# Designing an antibody Fv against an Aspergillus UBX domain-containing protein

This site mixes aromatic rings and prolines with polar and charged side chains, spread over helix and loops. A binder has to cover the nonpolar surfaces while finding partners for the polar groups it takes away from water. The target is a UBX domain-containing protein from Aspergillus, possibly a single domain of it.

Target sequence: MSDRKRVIIRFDWDKFNDVNEKVINIIREDTGTDQFIVQPSYPPVYHPPPLSEDAIEKLKALDGVQLTFPDDEE

Starting Fv: VH: EVQLVQSGAEVKKPGESLKISCKGSGYDFTFELVGWVRQMPGEGLEWLGIIHTGEEDAKYSPSFQGQVTISVDKSINTAYLHWSSLKASDTAMYFCARLRFVDILSYKLMVVLDPWGQGTLVTVSS VL: EIQMTQSPSTLSASVGDRVTITCRASQSIGSALAWYQQKPGKAPKLLIYKGSDLESGVPSRFSASGSGTEFTLTISGLQPDDFATYYCQQQDVTLPAFGQGTKVEIK

Here is the predicted structure of the unmutated complex.
């Protein structure tokens, strides 16, 4: 049974350039891919494959990264 | 067509408050970055700050932090630059500009300023 | 944080001349550099972005090159409309900076 959760990743606009490489690396290491759905906004919004708890905790520790969990609401 | 129209020239005395405006048209203002740039008489361009109009989150140049307030009214597509107490050294031309993203396929956000407002001349003298 | 230094500060030239303006960044910025033209009492006008890409509607006598820390703007066959002040701009939104400007004057 997977304990992975869907997450939507948003960025503070003034932090995106400093943090994006780390976010991509965390997603790649956790899911095996850096190919996922990207909303082309400013900054972009990432819709990665479901992430492990470990990956989510790494993302939460990053400055300027905002996580939304769509499955936590009904 | 994307346009930014600024409020008219101002002549003020030290200690007075002032709020100048930058109204956008021809695009959705709610997901943009708008910048304010100062040009003192006979001098170059200086960043004051940048606001994300959707989040209403402004970031300031360190030398201007606490000296001006940048805000937005999304209902009328207007950004503002506000002084609570003007100084003679605030005499300058003030431009607003849209920060346009020119390379969103890279992993970094790169911007140009296009379009610019026409500028607002602020004169502060006794 | 990042310093953008233009040279020369003032340049005297004649119509038809080839002029070159240099912008130096205090740290590498890849190709993230834009150039603007400003005439007195007017807003700046975007000419070049991403180090070398010409903005739509800008005459082909304007060109630019460079990467890393050294960038140039070149005007080949200077026209009367080109007497203005030129600014470089670092394009990374987290490091906002302008060069101090280069005034191109008629000789």
């Amino acid at each position: 049974m997977s304990d992975r959760k869907r997450v939507i990743i948003r960025f503070d606009w003034d932090k995106f350039n400093d943090v994006n490489e780390k976010v991509i690396n965390i997603i790649r290491e956790d899911t095996g891919t850096d190919q996922f759905i990207v909303q082309p906004s400013y900054p972009p919004v990432y819709h990665p494959p479901p992430l492990s708890e470990d990956a989510i905790e790494k993302l939460k520790a990053l400055d300027g990264v905002q996580l939304t969990f769509p499955d936590d609401e009904e | 067509e994307v346009q930014l129209v600024q409020s008219g020239a101002e002549v003020k005395k030290p200690g007075e408050s002032l709020k100048i405006s930058c109204k956008g048209s021809g695009y959705d203002f709610t997901f943009e970055l708008v910048g304010w740039v100062r040009q003192m008489p006979g001098e170059g361009l200086e960043w004051l700050g940048i606001i994300h109009t959707g989040e209403e989150d402004a970031k300031y140049s360190p030398s201007f932090q606490g000296q001006v307030t940048i805000s937005v009214d999304k209902s009328i597509n207007t950004a503002y630059l506000h002084w609570s107490s003007l100084k003679a050294s605030d005499t300058a031309m003030y431009f607003c500009a849209r920060l346009r993203f020119v390379d969103i396929l890279s992993y970094k956000l790169m911007v140009v300023l296009d379009p610019w407002g026409q500028g607002t001349l602020v004169t502060v003298s006794s | 944080e990042i310093q953008m230094t233009q040279s020369p500060s003032t340049l005297s030239a004649s119509v038809g001349d080839r002029v070159t303006i240099t912008c130096r960044a205090s740290q590498s910025i890849g190709s993230a550099l834009a150039w603007y033209q400003q005439k007195p009492g007017k807003a700046p006008k975007l000419l070049i972005y991403k180090g070398s890409d010409l903005e739509s509607g800008v005459p082909s006598r304007f060109s630019a090159s460079g990467s890393g820390t050294e960038f140039t703007l070149t005007i080949s066959g200077l026209q009367p409309d080109d007497f203005a002040t030129y600014y470089c701009q670092q394009q990374d939104v987290t490091l906002p900076a302008f060069g101090q400007g280069t005034k191109v004057e008629i000789k």

All structures and binding outcomes here are computed predictions, not measurements. H: and L: mark the binder's heavy and light chains, and residues without a prefix belong to the target. Numbering is sequential along each chain. Each variant is built on and compared with the baseline, the best design so far.

## CDR-H3 against F16, N17 and P43

H:L109P is predicted to be unfavorable for binding. The starting leucine packs against F16 and P43, and its backbone hydrogen-bonds to N17. With proline, no reliable pose emerges. Proline has less reach, lacks an amide hydrogen and restricts the backbone, so it may disturb both interactions.

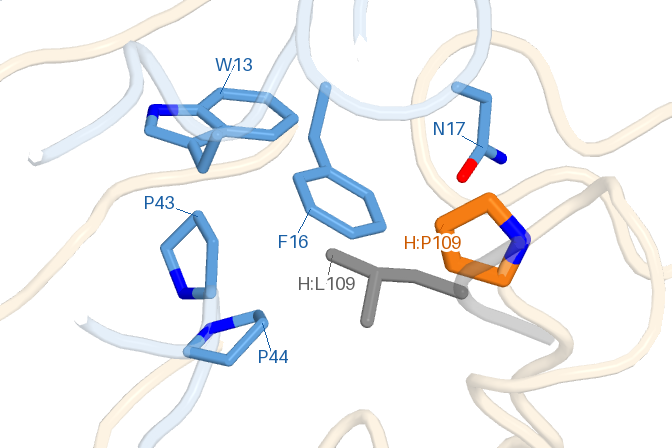
H:L109P overlaid on the baseline pose near W13, F16, N17, P43 and P44, with the old side chain gray, the new one orange and target residues blue. Only one of the repeated predictions is pictured each time, with dashes for its possible hydrogen bonds; the text goes by what most predictions agree on, which may be fewer bonds.

Judged against the baseline, the H:L109E variant's predicted hold on the target is looser. It too lacks a dependable pose. Glutamate can keep an ordinary backbone, so the likely problem is the cost of burying a carboxylate against the nonpolar F16 and P43.

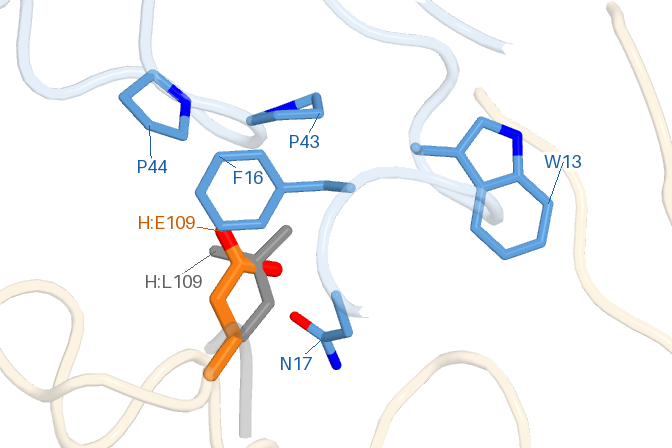
H:L109E overlaid on the baseline pose, with W13, F16, N17, P43 and P44.

## Contacts with W13 and Y42

The variant combining H:I50V and H:F101Y is predicted to bind about as well as the baseline. In CDR-H2, the shorter valine still rests on W13. In CDR-H3, tyrosine lies against Y42 as phenylalanine does. Both contacts survive, and neither replacement is carried forward.

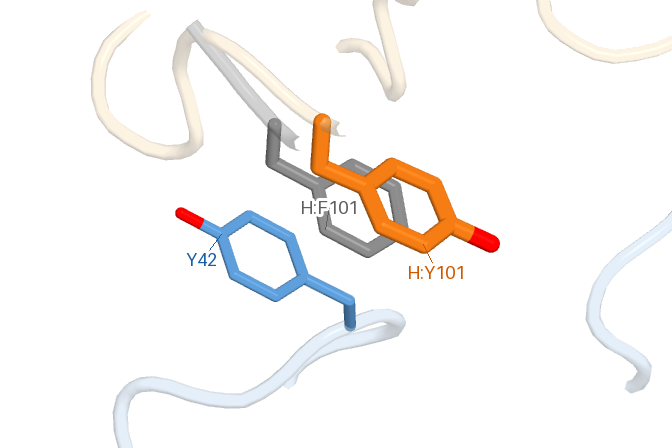
H:F101Y beside target Y42.

Upon H:F101M, the complex is expected to form as readily as before. Methionine takes over the packing against Y42, which suggests that a flexible nonpolar chain can stand in for a ring here.

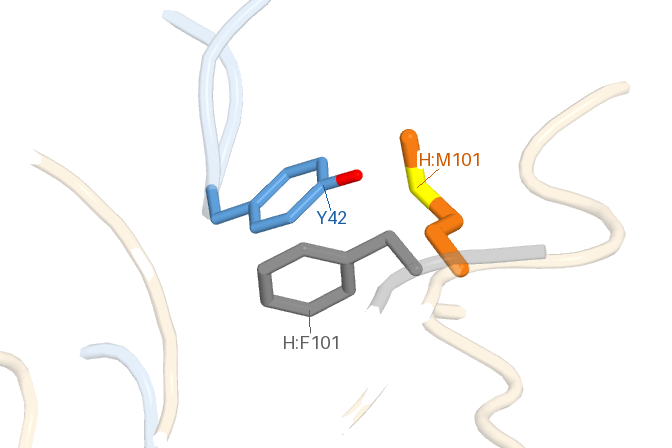
H:F101M beside target Y42.

## The N17 region and nearby CDR-H3 positions

Together, H:Y107G and H:L109F have an unfavorable predicted effect on binding. In the baseline, H:Y107 only grazes F16, N17 and N20, while H:L109 packs on F16 and P43. The variant cannot be placed with confidence. Glycine may make the loop too flexible, or phenylalanine may fit poorly, but the two effects cannot be separated.

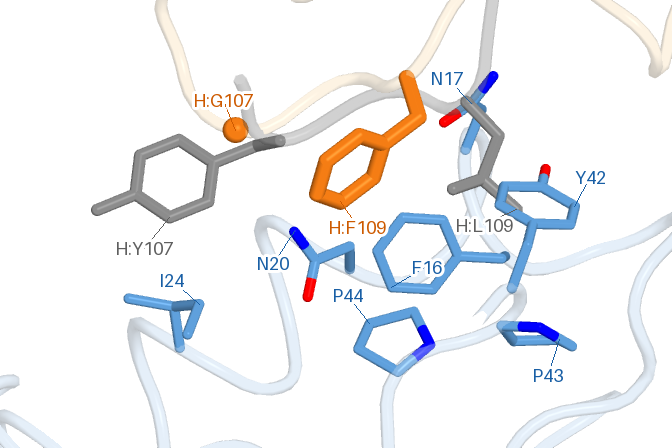
H:Y107G and H:L109F with F16, N17, N20, I24, Y42, P43 and P44.

With L:D92T in CDR-L3, the modelled grip is neither firmer nor looser. Aspartate hydrogen-bonds to N17, and threonine does so through its backbone, so a negative charge appears dispensable. Elsewhere, H:I104 gains packing on F16 and H:K108 gains a hydrogen bond to the N17 backbone, without a net advantage. The baseline keeps aspartate.

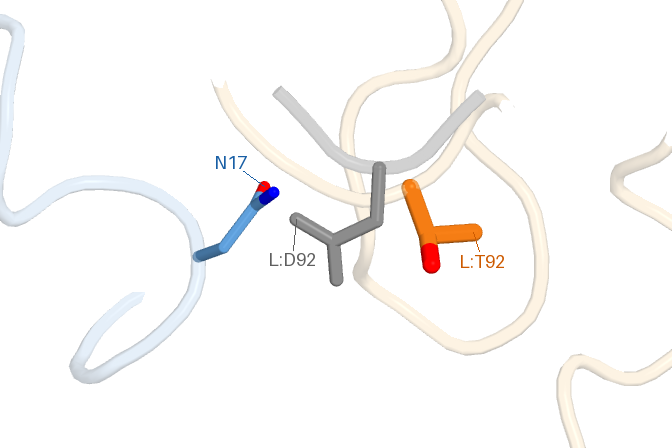
L:D92T near N17, with the old binder overlaid on the new pose.

The H:L99I variant is predicted to bind the target about as well. Neither isomer makes lasting contact with the target from this CDR-H3 position, consistent with a conservative change outside the interface.

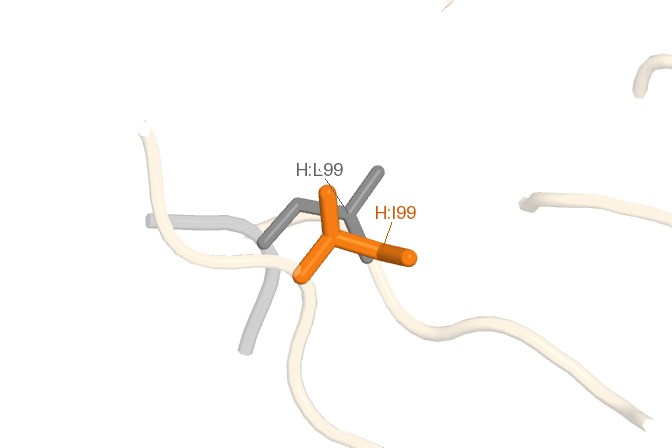
H:L99I, with no target residue close enough to be drawn.

## The aromatic side chains of the target loops

Upon H:F101L, the complex is predicted to form just as readily. Leucine packs on Y42, as phenylalanine, tyrosine and methionine do. The position seems to need nonpolar bulk, with little preference among these shapes.

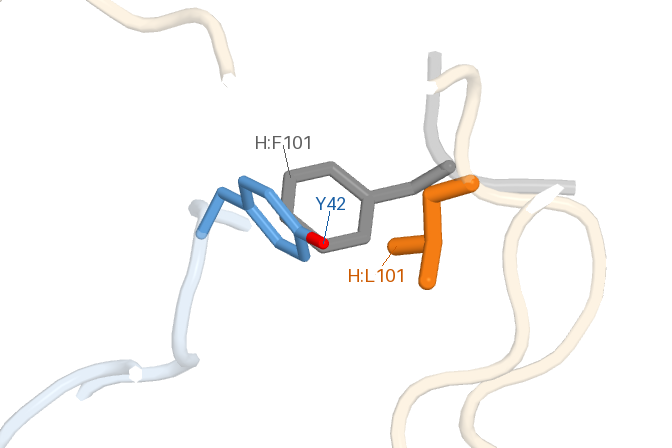
H:F101L beside target Y42.

H:E55Y in CDR-H2 is neutral for predicted binding. Glutamate only brushes F11 and W13, and tyrosine finds no persistent contact, although L:D92 gains packing on N17. Placing a ring near target aromatics does not ensure that it engages them.

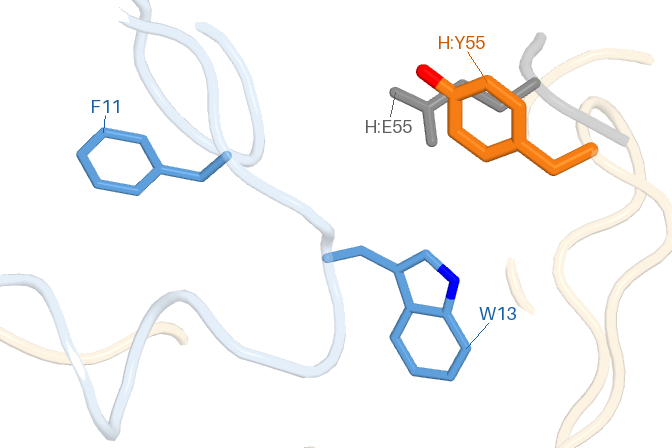
H:E55Y with target F11 and W13.

## Polar partners for N17 and D14

Relative to the baseline, the L:D92S variant's predicted hold is looser. Where aspartate hydrogen-bonds to N17, serine yields no trustworthy pose. Lost charge alone is an unlikely explanation, since threonine is tolerated. Threonine's branching may support a local shape that serine does not, but the contacts do not settle this.

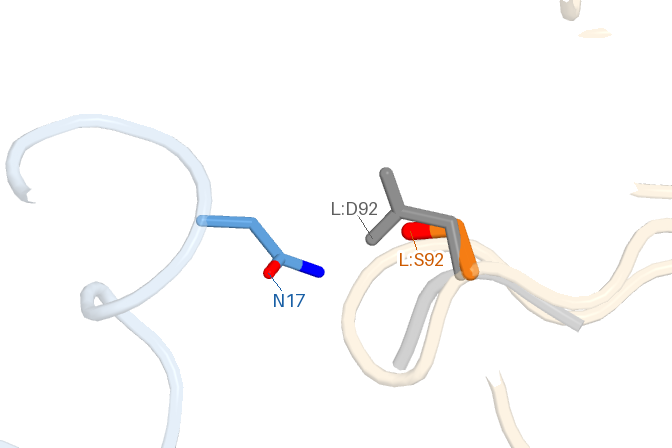
L:D92S beside target N17.

The H:K59E variant is predicted to bind worse. This CDR-H2 lysine packs against W13 and D14 and forms a salt bridge with D14. Glutamate leaves the pose uncertain. It probably turns attraction into repulsion, in a spot where H:D57 already puts a negative charge close to D14.

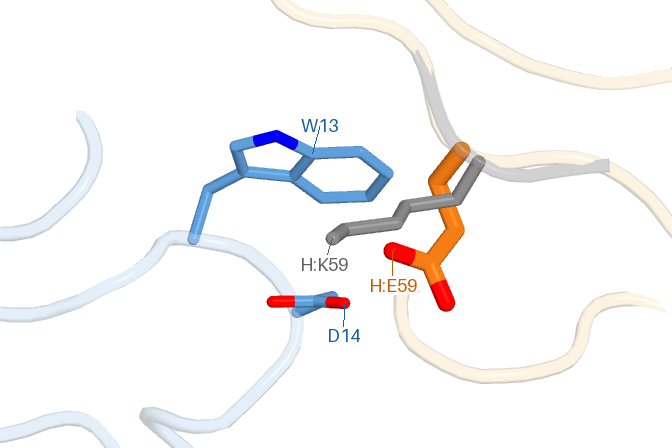
H:K59E overlaid on the baseline pose, with W13 and D14.

## Nonpolar packing from CDR-H3 and CDR-L3

Upon H:I104Y, the modelled complex forms about as readily. Isoleucine touches both P40 and Y42, whereas tyrosine retains only Y42. The larger ring may make up for the lost proline contact. The baseline is still the starting design.

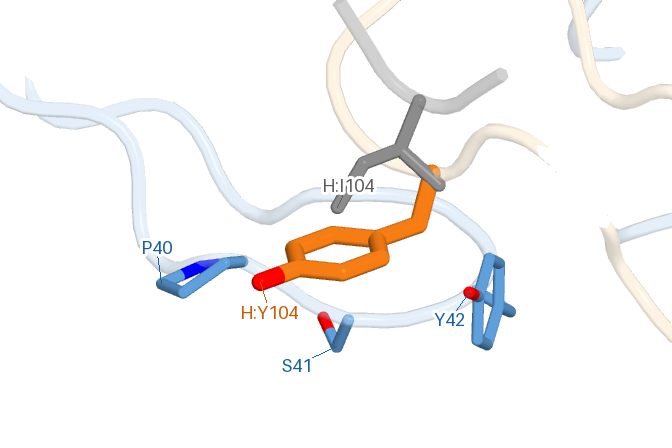
H:I104Y with target P40, S41 and Y42.

L:V93M is predicted to be favorable for binding. Both valine and methionine pack on W13, while across the interface H:Y107 gains a hydrogen bond to R28. The longer, more flexible side chain may let the Fv settle slightly differently, although the local contacts do not explain the gain. This variant becomes the baseline.

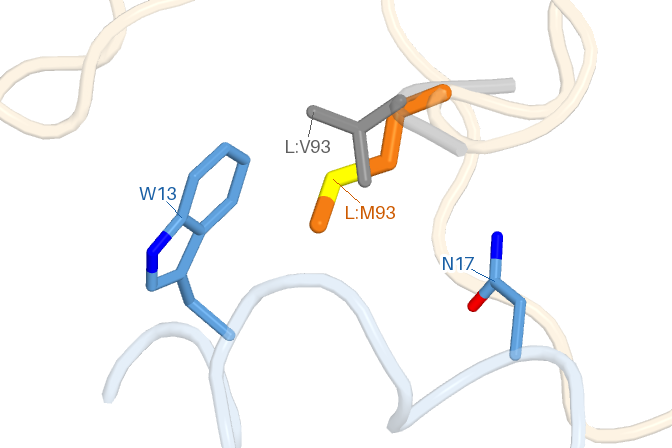
L:V93M with target W13 and N17.

Against that baseline, the variant with H:L109Y and H:M110I has a firmer predicted hold. Tyrosine keeps the F16 contact and the backbone hydrogen bond to N17, and trades P43 for Y42 and P44. Neither methionine nor isoleucine at H:110 contacts the target steadily. H:L33 and L:M93 also gain packing on Y42, while H:Y107 loses its packing on N20.

Broader coverage of the target's Y42 loop is a plausible cause, but H:I110 could help by shaping CDR-H3, so neither replacement can take sole credit. The pair does show that H:109 can accommodate a ring. Both replacements enter the baseline.

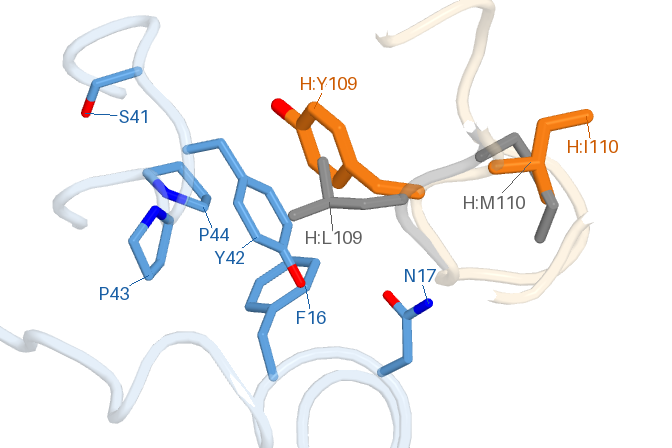
H:L109Y and H:M110I with F16, N17, S41, Y42, P43 and P44.

The H:Y109I variant is predicted to bind better than this updated baseline. Isoleucine keeps F16, Y42 and the backbone bond to N17, and touches P43 in place of P44, which H:I104 picks up. The gain comes even though H:L33 and L:M93 lose Y42 and H:D57 again sits close to the like charge of D14. A compact, branched side chain may fit between helix and loop better than tyrosine does. The replacement is kept.

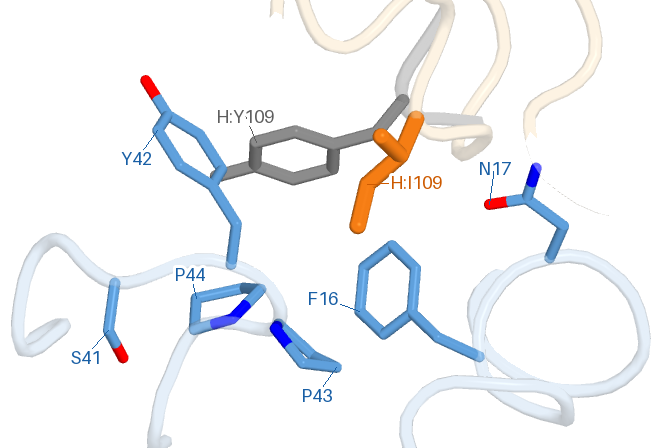
H:Y109I with F16, N17, S41, Y42, P43 and P44.

## The resulting interface

The best design overall carries L:V93M, H:M110I and H:L109I, the last reached by way of tyrosine. Its predicted binding is far better than that of the starting Fv, and its interface is modelled with confidence.

Final Fv: VH: EVQLVQSGAEVKKPGESLKISCKGSGYDFTFELVGWVRQMPGEGLEWLGIIHTGEEDAKYSPSFQGQVTISVDKSINTAYLHWSSLKASDTAMYFCARLRFVDILSYKIIVVLDPWGQGTLVTVSS VL: EIQMTQSPSTLSASVGDRVTITCRASQSIGSALAWYQQKPGKAPKLLIYKGSDLESGVPSRFSASGSGTEFTLTISGLQPDDFATYYCQQQDMTLPAFGQGTKVEIK

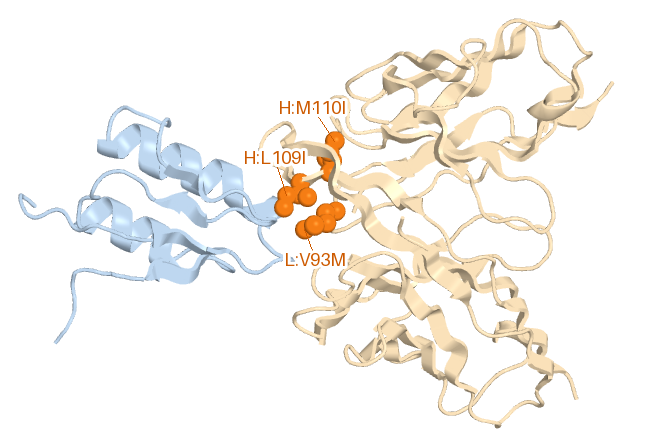
The whole final complex, with the target pale blue, the binder pale orange and side chains that differ from the start as orange spheres.

## What the predictions favor

On F16, Y42 and P43, the predictions favor a nonpolar side chain at H:109 with its backbone free to hydrogen-bond to N17. Isoleucine does best, though it is tested only alongside H:I110 and L:M93. Those two are worth retaining, even though neither has a steady target contact in the final model. H:F101 covers Y42 and accepts methionine or leucine, while H:I104 covers F16 and P44.

W13 is surrounded by H:L33, H:I50, H:H52 and H:K59, with a hydrogen bond from H:D57. L:T94 packs on D14. Lysine is favored over glutamate at H:59, although its salt bridge to D14 is absent from the final model.

The helix takes polar partners. H:K108 hydrogen-bonds to the N17 backbone, and L:92 bonds to N17 as either aspartate or threonine. H:Y107 packs along N20, E21 and I24 and hydrogen-bonds to N20 and R28, though its contribution is never tested alone.

The predictions argue against proline or glutamate at H:109, glutamate at H:59, serine at L:92, and the pairing of H:Y107G with H:L109F.